# Mutating a minibinder against a histidine phosphatase family protein

The target is a histidine phosphatase family protein from Hyphomicrobiales.

Target sequence: MSRLFLFRHGKAAWAEPGMRDFDRKLDERGREEARAMGHLMKRRGLVPDRVICSTAVRAVETLDAINPSLHLEDVTTYEQNLYATDAPGYLEIASATDFDGDVMLVGHNPMLEDAALALSADGDEASLEHLHMGFRTAGLAIIRFDGPTSTFATDTGYLEAYLTPADA

Starting binder sequence: HKLTKKERKKKARKIYRKLRRLYGKAYKAYAEEVLGKSPDDFELENEADVLEAIAFMVSKLTPEQREEFKKLF

The predicted pose of the binder on its target:
Amino acid sequence: MSRLFLFRHGKAAWAEPGMRDFDRKLDERGREEARAMGHLMKRRGLVPDRVICSTAVRAVETLDAINPSLHLEDVTTYEQNLYATDAPGYLEIASATDFDGDVMLVGHNPMLEDAALALSADGDEASLEHLHMGFRTAGLAIIRFDGPTSTFATDTGYLEAYLTPADA
Amino acid sequence: HKLTKKERKKKARKIYRKLRRLYGKAYKAYAEEVLGKSPDDFELENEADVLEAIAFMVSKLTPEQREEFKKLF
């Protein structure tokens, strides 16, 4: 059994003239909501065994905001392709971990929304309804699979939860 | 059998989401080259924009990808 945690970065500030999208930072609301999600995850025991985080500044800052609660530094790797690839690429990155446990991706839309919907054959009804309305910033989808991470595939997962700062 | 306006909008959004999911490079090109926006930060709100995105993304597919995509609908 394994779980895929899909965690969208917090709300980011608008790019200033000349700033690359890659370099956009969280705004204050985004930092507050990311911290709240860290507290929520700790409170509910939602602690991944491995983390793969986008190298985009807003994603790194989101992970930094949850780490006072979760202390994931020693299980985190950074993957530039989470910024640059697509939803199939997200699936490939998660499945390449090839172990029996929980892996979290910290990344971007539309890849997170598309991956979450494509993977979830079934799930908690309220969570599915909320996810279909959109995968918001600082949102967290948790998808259960019967096998190790190498078996992640379209329509094989069960959406256990879709959590947002409103749930904190 | 003719589709209502509501049914056409729903079908267009289904096609758009499938293209976005399966052909993410085409979607990113649309966001960056046509809209000048991060693919991470926008939603298309109206049918005209959805149809424009579909037409653009289809134009980026290879003949093989285009045939493969048609089989999904």

All structures and binding outcomes here are computed predictions, and none has been measured.

## Arg21→Glu and Glu43→Asp

Arg21→Glu in the binder's first helix, together with Glu43→Asp in its loop, is predicted to destabilize the complex greatly. In the starting design, Arg21 rests against the target's Asp114 and Ala118, while Glu43 lies near the similarly charged target Glu113.

The variant cannot be placed reliably on the target. Glutamate at position 21 could repel Asp114, but its effect cannot be separated from that of shortening residue 43. The starting design is kept.

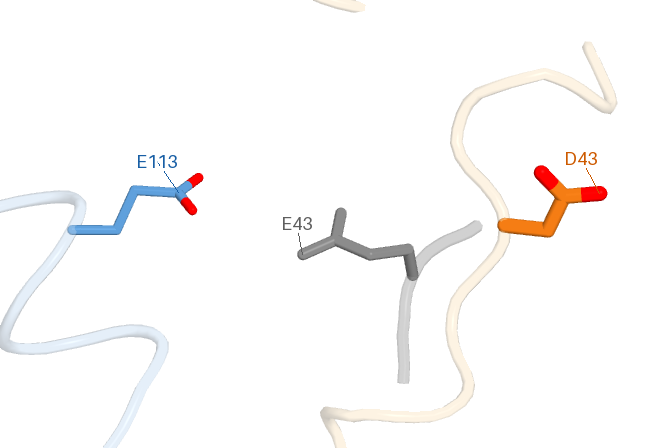
Glu43→Asp near target Glu113, with the variant laid onto the earlier pose, the old side chain in gray, the new one in orange and the target residue in blue. Throughout, dashed lines are the polar contacts of just the one model drawn; the description keeps to bonds found in a majority of the models.

## Arg20→Met and Pro39→Ala

With Arg20→Met in helix 1 and Pro39→Ala in the loop, the design is far less likely to bind, by the model. Arg20 lies against target Pro110 and forms salt bridges with target Glu113 and Asp114. Pro39 only grazes the target's Asn109 and Pro110.

No dependable arrangement emerges for the variant. Methionine has no charge to pair with the acids, a plausible cause, though replacing proline may also loosen the loop. Neither mutation is retained.

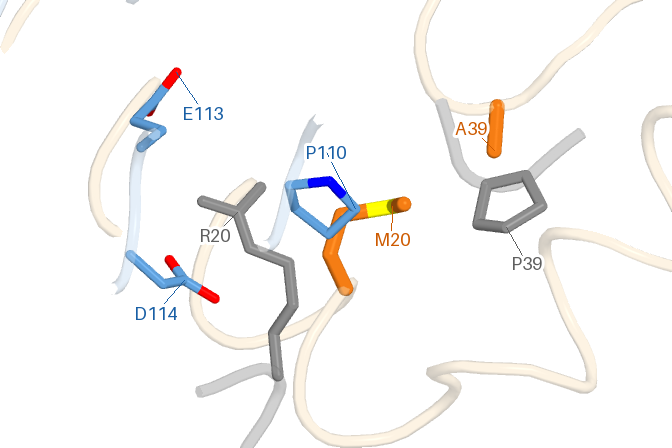
Arg20→Met and Pro39→Ala, with target Pro110, Glu113 and Asp114.

## Lys10→Leu and Arg13→Leu

Lys10→Leu and Arg13→Leu, both in helix 1, are together predicted to stabilize the complex. Neither original side chain has a steady partner on the target. Now Leu10 sits against the target's His132 and Met133, and Leu13 also meets Met133. Leucine probably suits this patch because it covers nonpolar surface without burying a charge.

The binder also shifts. Its Lys6 reaches target Met133 and forms a salt bridge with target Glu129, while its Asp41 and Glu43 escape nearby like charges on the target. This variant becomes the best design so far.

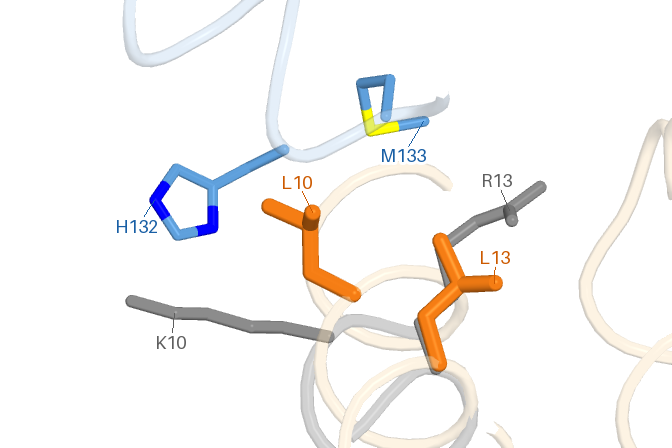
Lys10→Leu and Arg13→Leu beside target His132 and Met133, with the old binder laid onto the new pose.

## Leu10→Lys and Lys37→Gly

The reversal Leu10→Lys, combined with Lys37→Gly in the loop, is predicted to destabilize the complex severely. Lys10 still touches target His132 and Met133 and forms a salt bridge with target Glu129, but the binder's Lys6 loses that same partner. Gly37 gives up the lysine's contact with target Trp14, and binder Asp41 again approaches target Asp21.

The new salt bridge thus seems only to replace an existing one, and an added hydrogen bond from binder Glu43 to the backbone of target Thr137 does not rescue the variant. Both mutations are dropped.

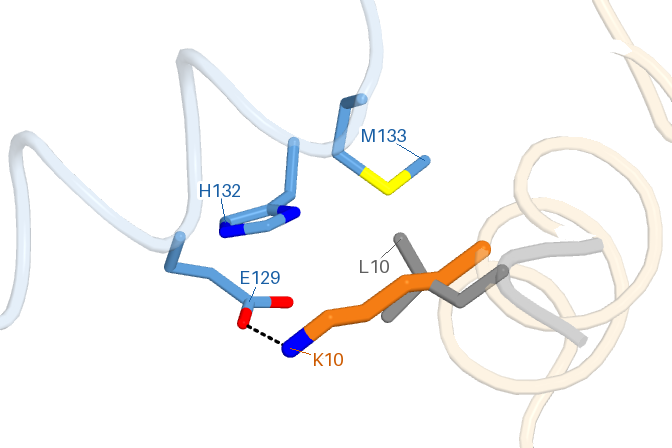
Leu10→Lys, with target Glu129, His132 and Met133.

## Lys37→Gly

On its own, Lys37→Gly makes the design less likely to bind, by the model. Lysine's long side chain lies against target Trp14, whereas glycine offers nothing to the aromatic ring and may make the loop more flexible. Lys37 stays. The loss is smaller than in the preceding variant, which suggests that Leu10→Lys carries a cost of its own.

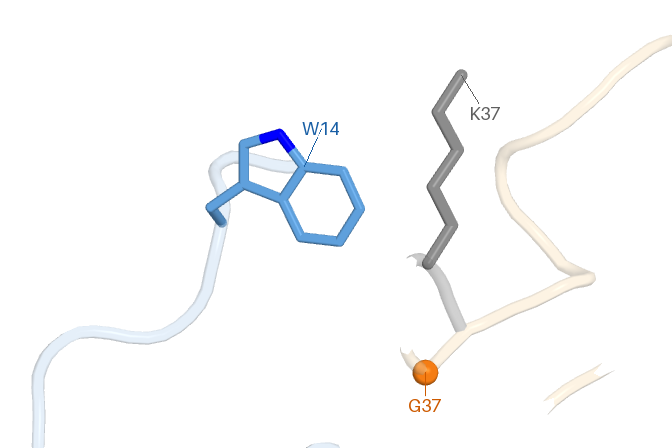
Lys37→Gly beside target Trp14.

## Lys9→Gly and Arg20→Ser

A large destabilization is predicted when helix 1 takes Lys9→Gly and Arg20→Ser. In the best design so far, Lys9 leans on target Met133, and Arg20 engages target Pro110, Glu113 and Asp114.

The model finds no trustworthy placement for the variant. Serine cannot reproduce arginine's salt bridges, and glycine removes a packing side chain while tending to weaken a helix. Either could contribute, and neither is kept.

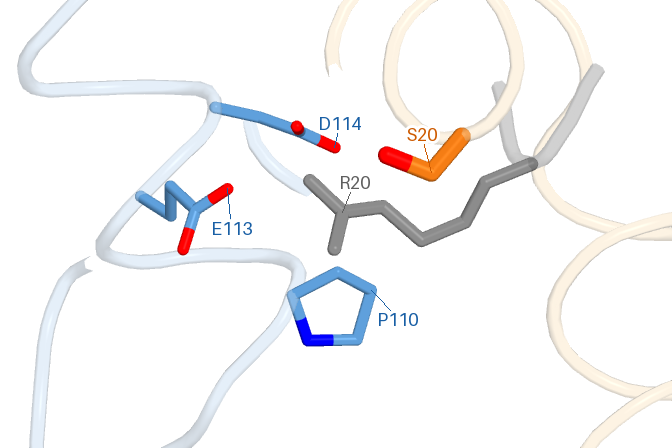
Arg20→Ser, with target Pro110, Glu113 and Asp114.

## Phe42→Trp and Glu43→Asp

The neighboring loop mutations Phe42→Trp and Glu43→Asp leave the design much less likely to bind, by the model. Residue 42 brushes target Arg8 before and after, and residue 43 keeps its salt bridge to that arginine. Elsewhere, binder Asp41 nears target Asp21, and binder Lys6 loses its packing against target Glu129. These modest changes do not readily explain so large a loss. The variant is set aside.

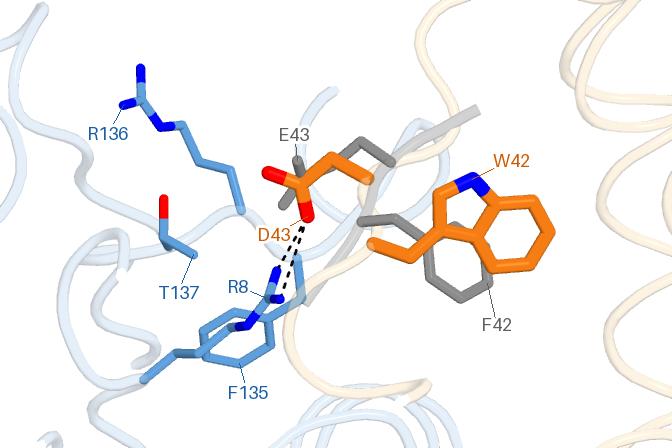
Phe42→Trp and Glu43→Asp, with target Arg8, Phe135, Arg136 and Thr137.

## Leu10→Tyr and Ser38→Trp

Pairing Leu10→Tyr in helix 1 with Ser38→Trp in the loop is predicted to destabilize the complex sharply. Leu10 fits against target His132 and Met133, and Ser38 donates a hydrogen bond to target Asp21. Bulky aromatic rings might crowd either site, but the variant's position is too uncertain to tell. Leucine and serine remain.

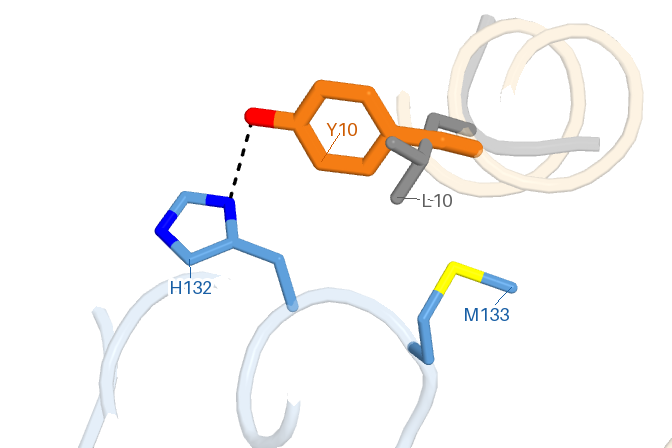
Leu10→Tyr beside target His132 and Met133.

## Glu67→Lys

After Glu67→Lys in helix 4, the design is about as likely to bind as before, by the model. Neither side chain makes lasting contact with the target, which probably explains why a charge reversal is tolerated. It is not carried forward.

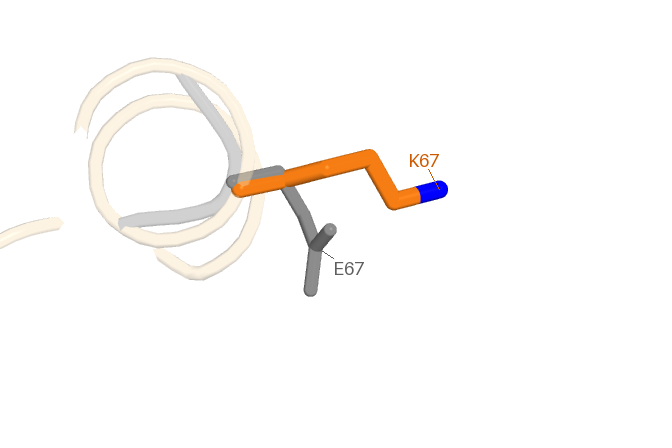
Glu67→Lys, with no target residue near enough to be drawn.

## Lys6→Glu and Ala55→Ser

Lys6→Glu in helix 1 and Ala55→Ser in helix 3 are jointly predicted to destabilize the complex. Lys6 pairs with target Glu129 and touches target Met133, whereas Glu6 holds neither. Residue 55 has no steady target contact in either form.

Replacing a complementary charge with a like one is the more evident explanation, although serine could affect the binder's own fold. The best design so far is unchanged.

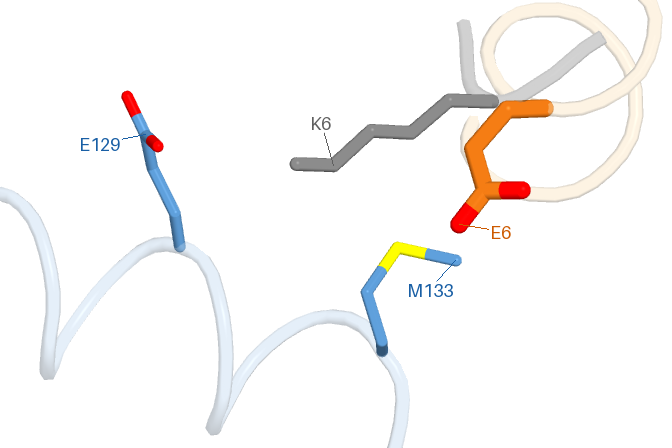
Lys6→Glu, with target Glu129 and Met133.

## Arg20→Glu and Asp40→Leu

By the model, a variant carrying Arg20→Glu and Asp40→Leu is far less likely to bind. The binder's loop residue Asp40 occupies a polar site, making a salt bridge with target Arg58, a hydrogen bond to target His108 and a backbone hydrogen bond to target Arg8.

Leucine cannot supply those polar side-chain interactions, and Glu20 would face the acidic target Glu113 and Asp114. Both mutations look unfavorable, but the variant has no reliable pose and neither is tested alone. Both are discarded.

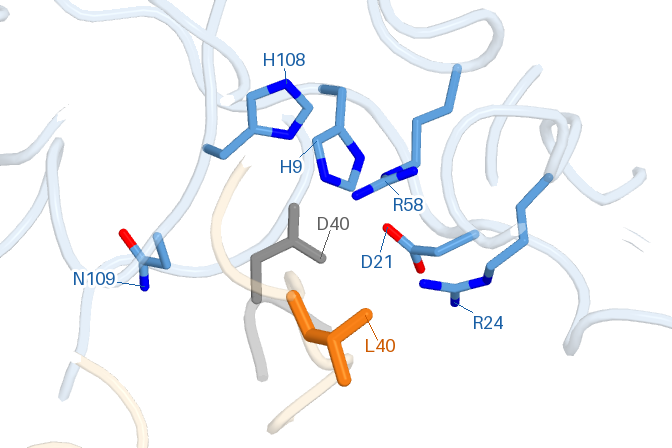
Asp40→Leu among target His9, Asp21, Arg24, Arg58, His108 and Asn109.

## Pro39→Leu and Glu43→Asp

Combining Pro39→Leu with Glu43→Asp in the loop is predicted to destabilize the complex strongly. Pro39 makes only glancing contact with target Asn109 and Pro110, while Glu43 pairs with target Arg8.

The variant settles into no convincing position. Proline may help shape the loop, or the shorter acid may fit poorly, but the contacts do not decide the matter. The pair is not adopted.

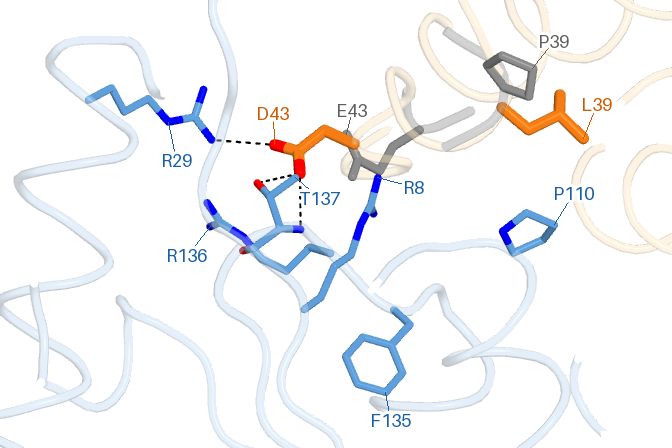
Pro39→Leu and Glu43→Asp, with target residues including Arg8, Pro110, Phe135 and Arg136.

## Lys6→Arg

The conservative mutation Lys6→Arg leaves the predicted stability of the complex essentially unchanged. Arginine still touches target Met133 but lacks lysine's salt bridge with target Glu129. That bridge therefore appears dispensable, and the earlier result with Glu6 may owe more to repulsion or lost packing. Lys6 is retained.

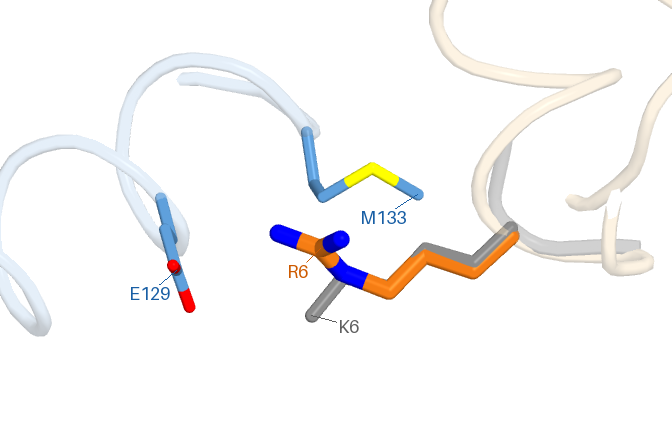
Lys6→Arg beside target Glu129 and Met133.

## Lys9→His and Glu43→Met

With Lys9→His in helix 1 and Glu43→Met in the loop, the design is more likely to bind, by the model. The binder's His9 rests on target Met133, as lysine does. Met43 exchanges the salt bridge with target Arg8 for packing along target Gly134, Phe135 and Arg136, and binder Glu45 gains a salt bridge to Arg136. Meanwhile, binder Lys6 leaves Met133, and binder Asp41 moves near target Asp21.

The flexible, nonpolar methionine plausibly fits this target loop better than an acid, though histidine may share the credit. Both mutations enter the best design so far.

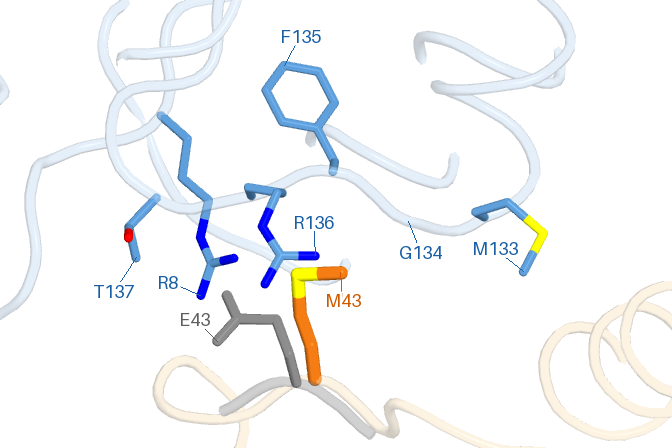
Glu43→Met, with target Arg8 and the stretch from Met133 to Thr137.

## Met43→Asp

Met43→Asp alone is predicted to destabilize the complex greatly. Aspartate restores a salt bridge with target Arg8 but abandons the packing along target Gly134, Phe135 and Arg136. Binder Arg21 also loses touch with target Asp114.

This single mutation suggests that methionine's packing is worth more here than a short acid's charge pair. It also makes Asp43 a plausible contributor to the earlier losses that include it. Met43 stays.

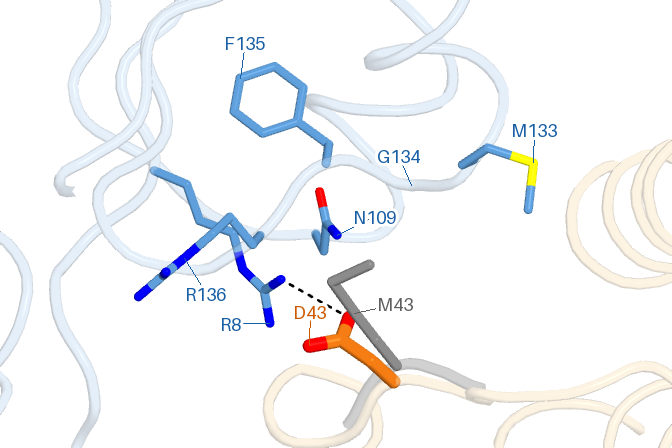
Met43→Asp, with target residues including Arg8, Gly134, Phe135 and Arg136.

## Phe42→Val

Phe42→Val makes the design far more likely to bind, by the model. Phenylalanine only skims target Arg8, and valine has no persistent target contact, so direct interactions do not explain the gain.

A smaller, β-branched residue may help the loop adopt a suitable shape. That inference agrees with the poor showing of the Trp42 variant, although that variant also carries Asp43. Val42 joins the best design so far.

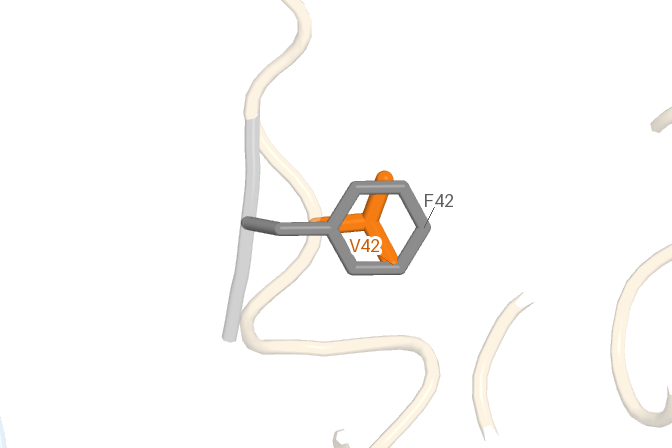
Phe42→Val, with no target residue close enough to appear.

## Arg17→Gln and Met43→Asn

Arg17→Gln in helix 1, together with Met43→Asn, is predicted to destabilize the complex. Like arginine, Gln17 touches target Leu117 and hydrogen-bonds to the backbone of target His132, but the salt bridge with target Glu113 gives way to hydrogen bonds with Glu113 and His132. Asn43 keeps none of methionine's packing.

The binder's His9, Lys37 and Glu45 also lose their target partners, while its Lys14, Asp40 and Asp41 gain packing. The lost charge and the lost nonpolar contact could each contribute. Neither mutation is kept.

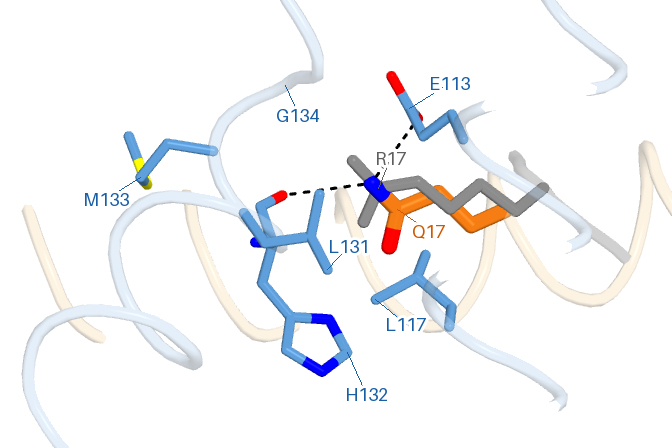
Arg17→Gln, with target Glu113, Leu117 and the stretch from Leu131 to Gly134.

## The resulting design

The best design overall carries Lys9→His, Lys10→Leu, Arg13→Leu, Phe42→Val and Glu43→Met. By the model, it is far more likely to bind than the starting design, and its interface is predicted with confidence.

Final binder sequence: HKLTKKERHLKALKIYRKLRRLYGKAYKAYAEEVLGKSPDDVMLENEADVLEAIAFMVSKLTPEQREEFKKLF

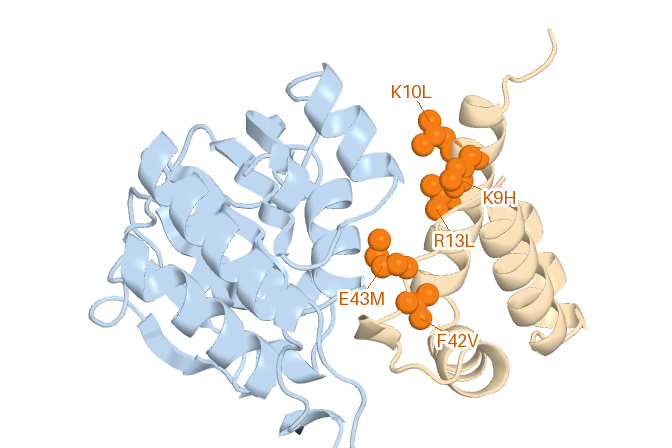
The whole final complex, with the target in pale blue, the binder in pale orange and the side chains that differ from the start as orange spheres.

## What this target wants from a binder

Along the binder's first helix, the predictions favor leucines at positions 10 and 13 against the target's His132 and Met133 patch, with histidine or lysine alongside at 9. Farther along, they favor arginines at 17, 20 and 21, facing the target's acidic Glu113 and Asp114, although these arginines are changed only alongside other mutations. Position 6 accepts lysine or arginine.

In the binder's loop, the favored design keeps Lys37 against target Trp14 and Asp40 in the polar site formed by target Arg8, His9, Arg58 and His108. It places nonpolar Met43 along target Gly134 to Arg136, with binder Glu45 pairing with Arg136. At position 42, compact valine is preferred despite having no steady contact.

The predictions argue against acids facing the target's acidic residues, glycine at 37 and aspartate at 43. Paired mutations also counsel caution about bulky aromatics at 10 and 38, and about replacing Pro39. A new salt bridge is not enough to improve predicted binding when it comes at the expense of well-matched packing.